Side-chain choices for a minibinder against an XVIPCD domain

How does a helical binder hold on to a surface that mixes oily side chains with charges and exposed backbone? Covering nonpolar groups is favorable, but each polar group that loses its water needs a new partner. That was the problem posed by the X-Tfes XVIPCD domain-containing protein from Xanthomonadaceae, where the site spanned β-strands and their neighboring loops.

The target sequence was: MAVHPQPHDPLHQQAEDAIRRLEQGLGREYDDNSARLAASSAYLAKENGLSRIDHVVLSENTKSVRQGENVFVVEGALNDPAHKMAHMKTSDAIAQPVEQSLAQLQALGETRRQQQSQQQEQQREQSIAPQHRMV

The starting minibinder, 85 residues long, was: SELERVARRIIEEEGRFRAMLEELIRRFAEAESREELIMALDVAKTAFRFLAPAYDERGRRNPRLREVARLAREFYNLTKAALNQ

Predicted complex (target, then binder):
């Protein structure tokens, strides 16, 4: 079995940075729930095809939605209609241990890198093996 | 020309706004339960929470974006009102 040190997924650091800004705006300390939220947010972003996390925001309080009930990860400017956004319930995001969310993020990253390497190898094999034409 | 460049930018901003509205309308139409509708409304409200004030600023600077700004503010208010029923 080949053991590779895996590079830290940039989505995780970006989620941590965005959530530190979120907690600062709420006057809160970065704690264990913040760390769980960051790891879950990074996985949510990658699962939904985001390339980066620029912001993390929470639901505002309404009759039907409690403050902080949902968490939103955003790629792009909040004020840009072309931004990409993914969401989940905050309770789900903080229920999962950091280690589990990071393992899922790593597995998803490994799967995508493996698929990309296989596609590059297939393209290389196709250009080396000339196309056979009889007609 | 400068006039053509300005016109193209306005069309691009209006197009992005329309595309976002179309996506949100699709989510409303696909909601099959009250819970799914509430989530779709919260997604829409959250998106427009930041668009409405930014488009107010854009509308003050560029009168051609004033209608987009009005619609963004109205949509945010309507989604918020729906979540408070």
């Amino acid at each position: 079995m080949a053991v590779h040190p895996q590079p830290h997924d940039p989505l995780h650091q970006q989620a941590e940075d965005a959530i530190r800004r979120l907690e600062q705006g709420l006057g809160r300390e970065y704690d264990d729930n913040s760390a769980r939220l960051a790891a879950s947010s990074a996985y949510l972003a990658k699962e939904n095809g985001l390339s980066r996390i620029d912001h993390v925001v929470l639901s505002e309080n309404t009759k039907s939605v409690r403050q902080g009930e949902n968490v939103f990860v955003v790629e792009g400017a909040l004020n840009d209609p072309a931004h990409k956004m993914a969401h989940m319930k905050t309770s789900d995001a903080i229920a999962q241990p950091v280690e589990q969310s990071l393992a899922q993020l790593q597995a998803l990253g490994e799967t995508r890198r493996q698929q990309q390497s296989q596609q590059q190898e297939q393209q290389r094999e196709q250009s080396i093996a000339p196309q056979h034409r009889m007609v | 020309s400068e006039l053509e460049r300005v016109a193209r930018r306005i069309i691009e901003e209006e197009g992005r706004f329309r595309a976002m509205l179309e996506e949100l309308i699709r989510r409303f139409a696909e909601a099959e339960s009250r819970e799914e509708l509430i989530m779709a409304l919260d997604v829409a409200k959250t998106a427009f929470r930041f668009l409405a004030p930014a488009y107010d600023e854009r509308g003050r600077r560029n009168p051609r974006l004033r209608e987009v700004a009005r619609l963004a503010r109205e949509f945010y208010n309507l989604t918020k009102a729906a979540l408070n029923q």

All structures and binding outcomes here were computed rather than measured.

The binder's third helix lay across the target's strands, including V57, F72 and H87. Its second helix met the target loop around P81, and its fourth met the loop from S59 to V65. Each trial made a substitution in the incumbent, the best binder so far, and was judged against it.

The first trial was R16M, and predicted binding strength came out far lower than for the incumbent. In helix 2, the arginine had formed a salt bridge with target D80 and rested against P81 and A82. Methionine offered a long chain without the charge, so the missing bridge may have mattered, although the variant could not be placed reliably on the target.

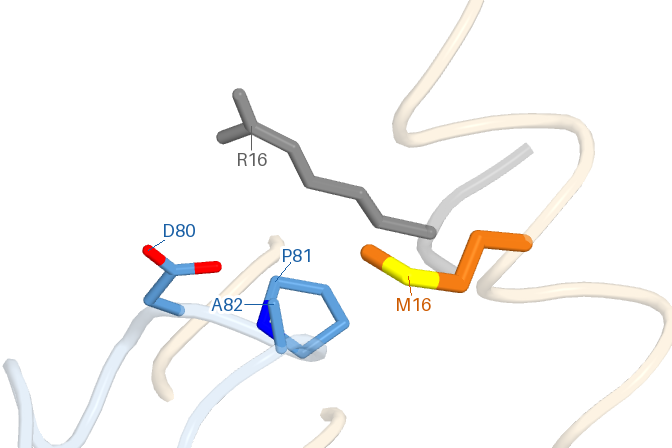
R16M overlaid on the incumbent's pose near target D80, P81 and A82, with the old side chain gray, the new one orange and target residues blue. Throughout, dashed lines are the polar contacts of just the one model drawn; a bond that most other predictions lack is treated as absent in the text.

Next came Y76I, which the modeling suggested loosened binding greatly. This helix 4 tyrosine had made a hydrogen bond to target E60, something an isoleucine side chain cannot do. No dependable complex emerged, but lost reach and polarity were plausible causes.

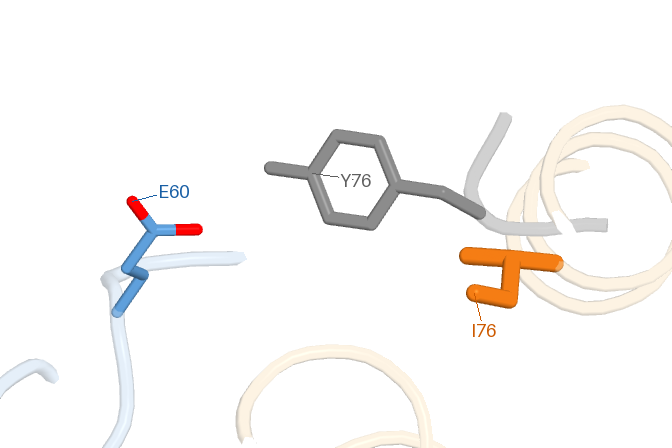
Y76I overlaid on the incumbent's pose, with target E60.

With E74L, predicted binding suffered badly. The glutamate, also in helix 4, had no steady contact with the target, and the variant's placement was uncertain. The contacts did not explain this result.

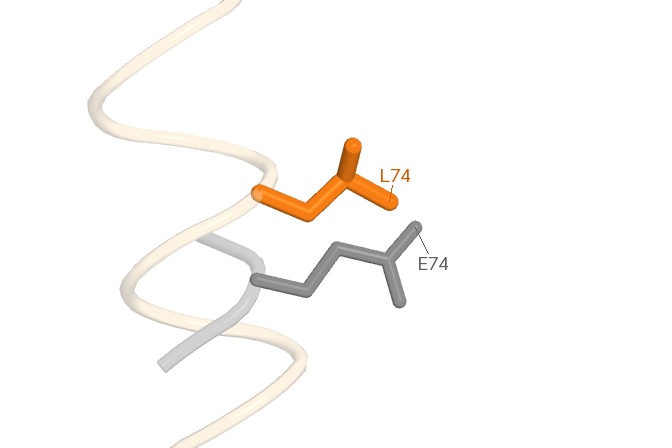
E74L overlaid on the incumbent's pose, with no target residue close enough to draw.

Where F50M was made, computed affinity fell steeply. The helix 3 phenylalanine had sat against target V57 and L78. The variant found no clear binding position, perhaps because a flexible chain covered that hydrophobic patch less well than a flat ring.

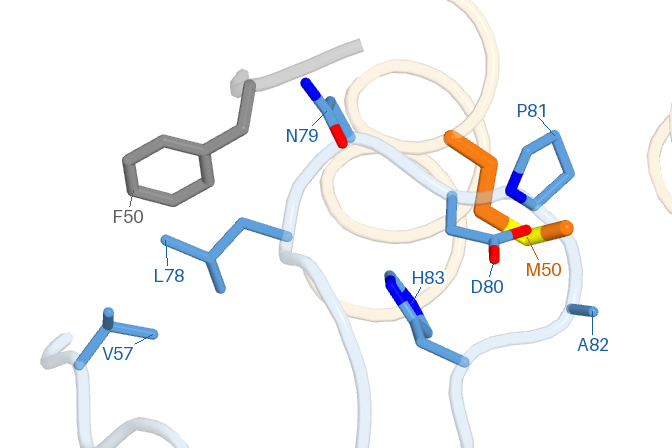
F50M overlaid on the incumbent's pose, with target V57 and L78 through H83.

Benchmarked against the incumbent, Y55N ranked far lower for predicted binding. The helix 3 tyrosine had leaned on target P81, and aromatic rings generally pair well with proline. Small, polar asparagine probably could not supply that surface, though its complex was too uncertain to tell.

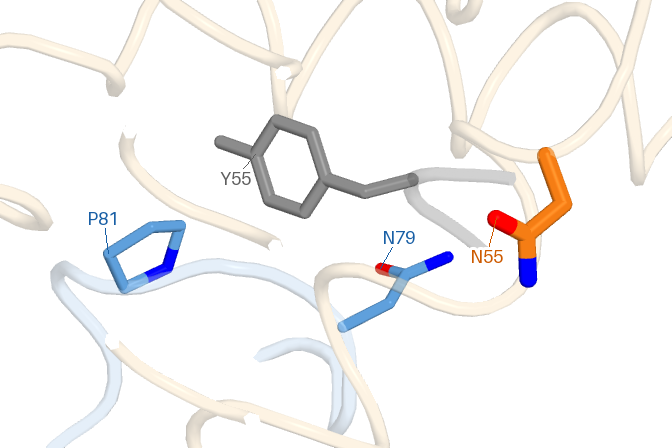
Y55N overlaid on the incumbent's pose, with target N79 and P81.

For R16V, modeled binding seemed much weaker than the incumbent's. As with methionine, no reliable arrangement appeared. Two differently shaped neutral residues had now fared alike, which pointed toward the value of a positive charge facing target D80.

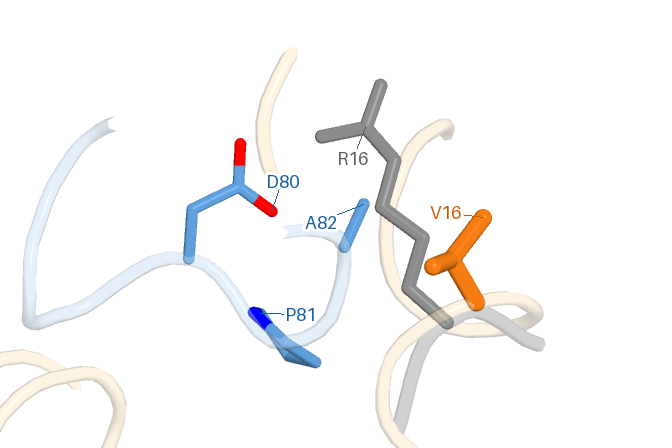
R16V overlaid on the incumbent's pose, with target D80, P81 and A82.

The modeling suggested that R27E loosened binding sharply. This helix 2 arginine had only grazed target H87, and the variant had no well-defined placement. Reversing the charge may have been unfavorable, but so faint a contact explained little.

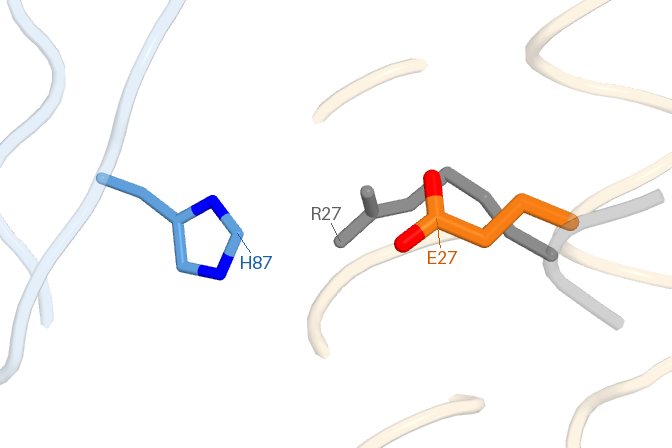
R27E overlaid on the incumbent's pose, with target H87.

As for N84L, computed binding suffered heavily. Near the end of helix 4, the asparagine had hydrogen-bonded to the backbone of target K63. Leucine's side chain has no polar group, so it may have released that loop, although no trustworthy complex was available to check.

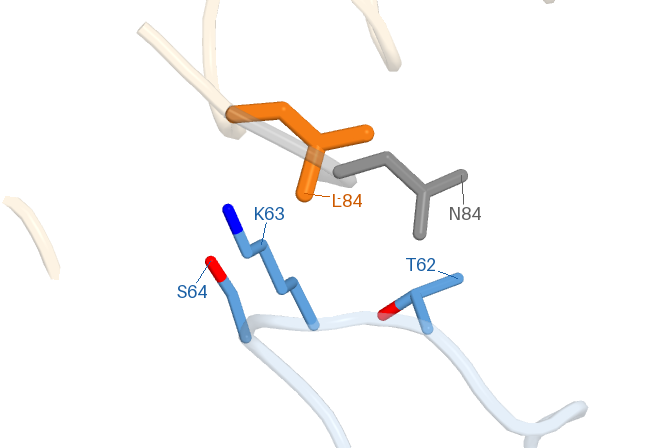
N84L overlaid on the incumbent's pose, with target T62, K63 and S64.

With R58N in place, predicted affinity dropped a long way. The helix 3 arginine had merely brushed target N79, and the shorter asparagine left the binder's position unresolved. The contacts gave no clear reason for so large a loss.

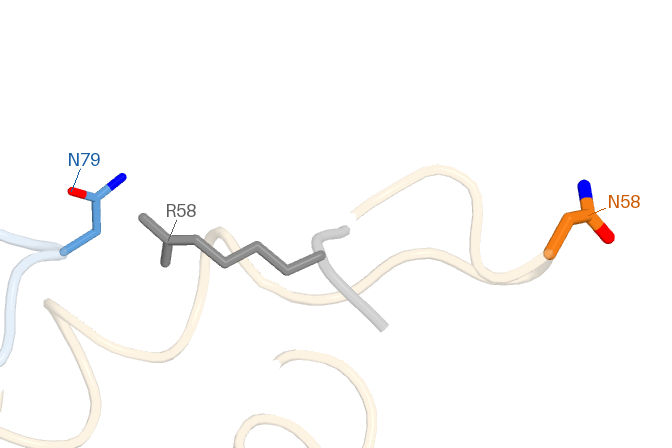
R58N overlaid on the incumbent's pose, with target N79.

Set beside the incumbent, R49N ranked much lower for modeled binding. From helix 3, the arginine had hydrogen-bonded to the backbone of target L58 while lying along E60 and forming a salt bridge with it. The variant could not be positioned with confidence, and asparagine presumably lacked the length and charge for those jobs.

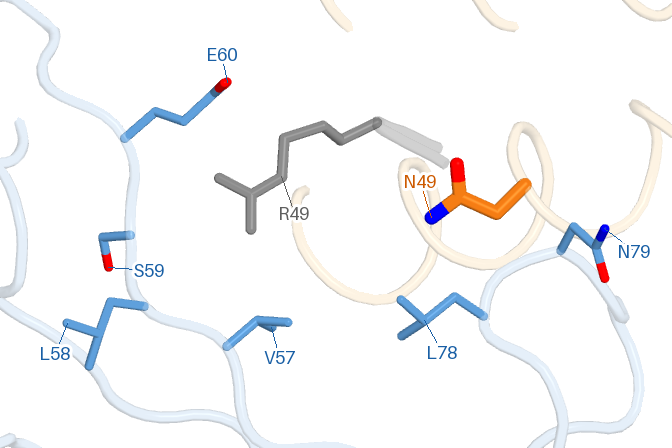
R49N overlaid on the incumbent's pose, with target V57 through E60, L78 and N79.

Predicted binding strength for F50W was far below the incumbent's. Tryptophan kept an aromatic face for target V57 and L78, yet no convincing complex formed. Taken with methionine, this suggested that ring size and shape mattered beyond hydrophobicity. The starting design remained the incumbent.

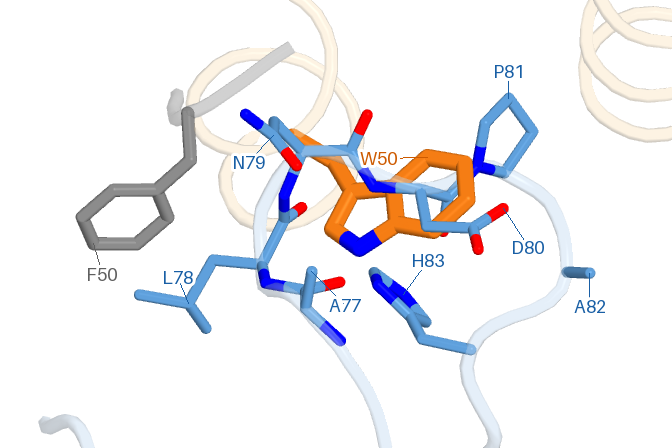
F50W overlaid on the incumbent's pose, with target A77 through H83.

The modeled complex suggested that A47R tightened binding. The helix 3 alanine had scarcely reached target L78, H83 and M85, whereas arginine hydrogen-bonded to H83 and lay against M85. Its long stem and polar tip apparently suited this mixed surface. A47R was carried forward in the new incumbent.

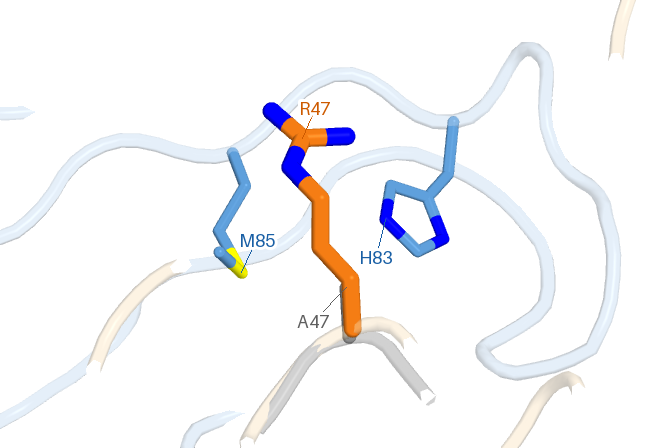
A47R, with target H83 and M85.

In the case of L51R, predicted binding suffered severely. The helix 3 leucine had nestled against target N79, D80 and P81. With arginine the complex was poorly defined, so a compact nonpolar fit probably served this spot better than a charge, even with D80 nearby.

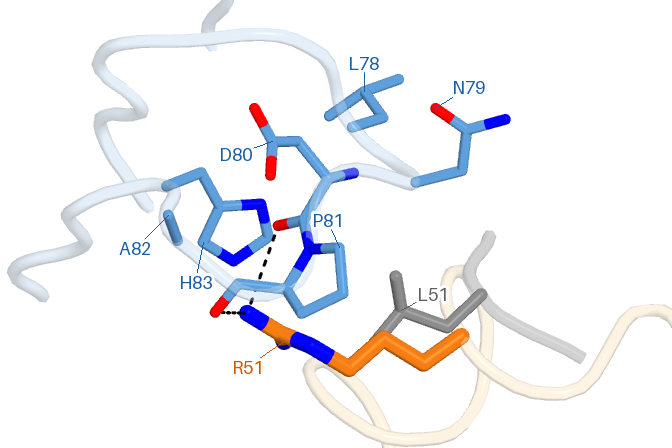
L51R, with target L78 through H83.

Where K45T was made, computed affinity was roughly preserved. The helix 3 lysine had formed a salt bridge with target E60, while threonine made no lasting contact. Binder K80 picked up a bridge to E60, which may have compensated. The incumbent kept K45.

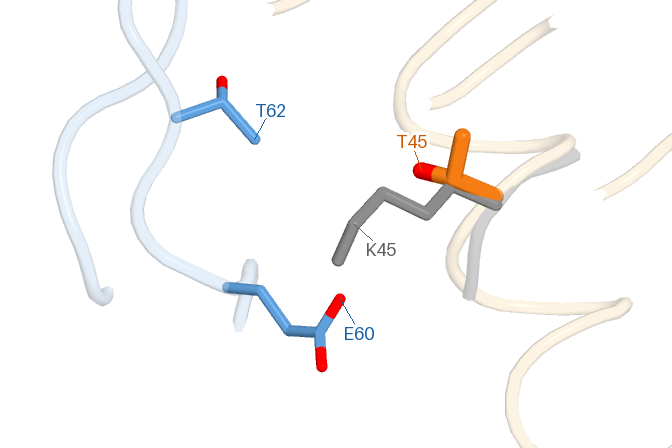
K45T, with target E60 and T62.

Benchmarked against the incumbent, F50Y ranked about equally for predicted binding. Tyrosine covered target V57 and L78 as phenylalanine had, consistent with a preference for a single six-membered ring. However, methionine and tryptophan had been tried without A47R, so the comparison was imperfect. F50 stayed.

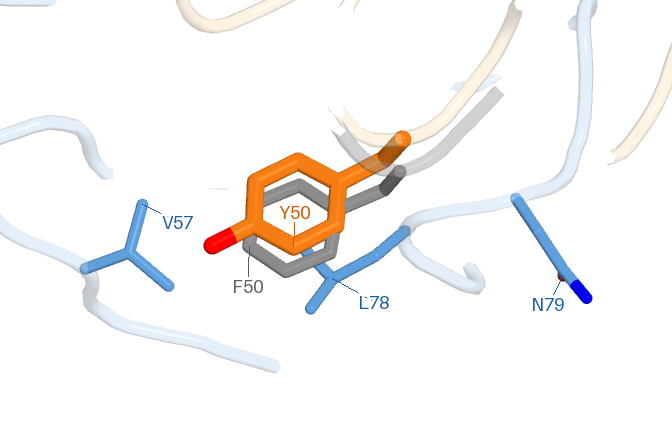
F50Y, with target V57, L78 and N79.

Modeled binding strength for M39L seemed about level with the incumbent's. The helix 3 methionine had touched target N70, H87 and K89, and leucine retained only H87. The other contacts therefore appeared to add little. The substitution was not adopted.

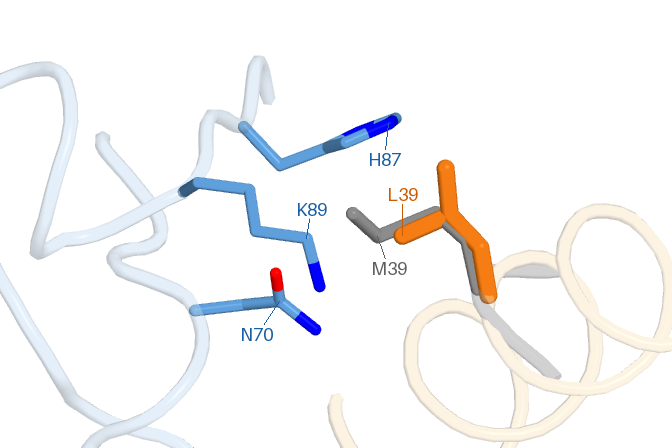
M39L, with target N70, H87 and K89.

The modeled complex indicated that L83V tightened binding. In helix 4, leucine had rested on target T62 while its backbone hydrogen-bonded to K63 and S64. Valine kept the T62 packing and the S64 bonding, and traded the K63 bond for one from its backbone to T62.

Elsewhere, binder F17 and M20 settled against target P81 and H83, respectively, and binder R58 gained a hydrogen bond to the backbone of target N79. Binder R16 lost touch with target A82. The shorter side chain may have let the whole binder seat itself better. L83V joined A47R in the incumbent.

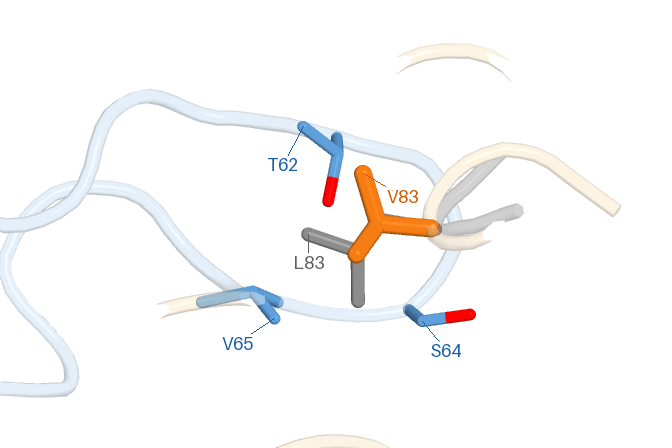
L83V, with target T62, S64 and V65.

With R27L, predicted binding was essentially unaffected. Leucine skimmed target H87 just as arginine had, although binder K45 lost its packing against target T62 and binder R47 its hydrogen bond to target H83. A positive charge at 27 thus seemed dispensable here, and the earlier glutamate result may have reflected its negative charge or a less tolerant incumbent. R27 was retained.

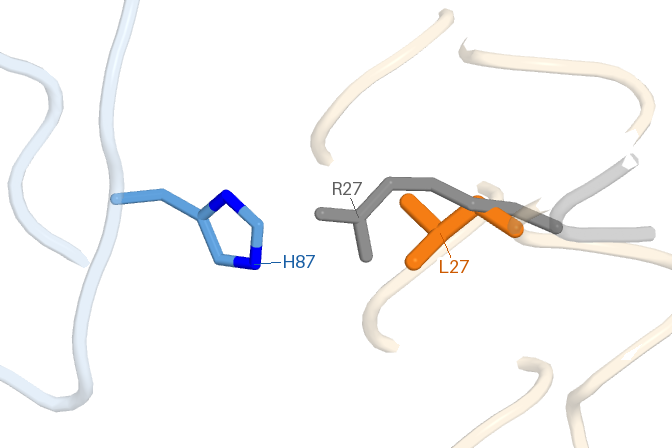
R27L, with target H87.

Where Y76H was made, computed affinity declined. In this incumbent the tyrosine was only at the edge of contact with target E60, and histidine had no steady partner on the target. A lost hydrogen bond therefore could not account for both this and the isoleucine result. Tyrosine may also have supported the binder's own structure, and it was kept.

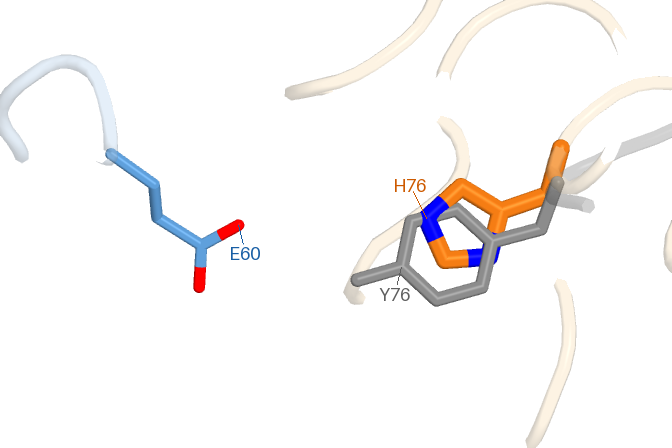
Y76H, with target E60.

The best design overall was A47R+L83V. It ranked far above the start for predicted binding, and its interface was modeled with confidence.

Its sequence was: SELERVARRIIEEEGRFRAMLEELIRRFAEAESREELIMALDVAKTRFRFLAPAYDERGRRNPRLREVARLAREFYNLTKAAVNQ

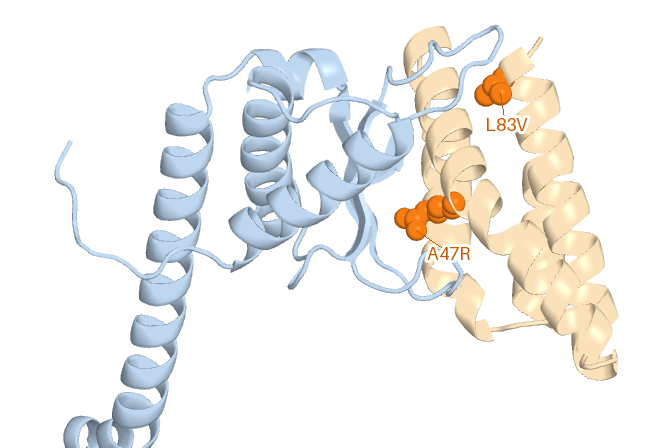
The final complex, with the target pale blue, the binder pale orange and the A47R+L83V side chains as orange spheres.

So what did this target want from a binder? The predictions favored an interface carried by helix 3, with binder V43 and T46 over target F72, methionine or leucine at 39 against target H87, and phenylalanine or tyrosine at 50 against target V57 and L78. They also favored arginine at 47, long enough to reach target H83 and M85.

At the target's D80 and P81 loop, the preferred binder residues were arginine at 16 for the charge, with leucine at 51 and tyrosine at 55 for packing. Along the target's S59 to V65 loop, the best model used binder D42 and N84 for hydrogen bonds, R49 to pair with target E60, and a compact valine at 83.

The predictions argued against removing the charge at binder position 16 or 49, putting methionine or tryptophan at 50, arginine at 51, asparagine at 55 or leucine at 84. They also favored keeping binder R58, E74 and Y76 and avoiding glutamate at 27, a reminder that a residue with little target contact was not necessarily free to change.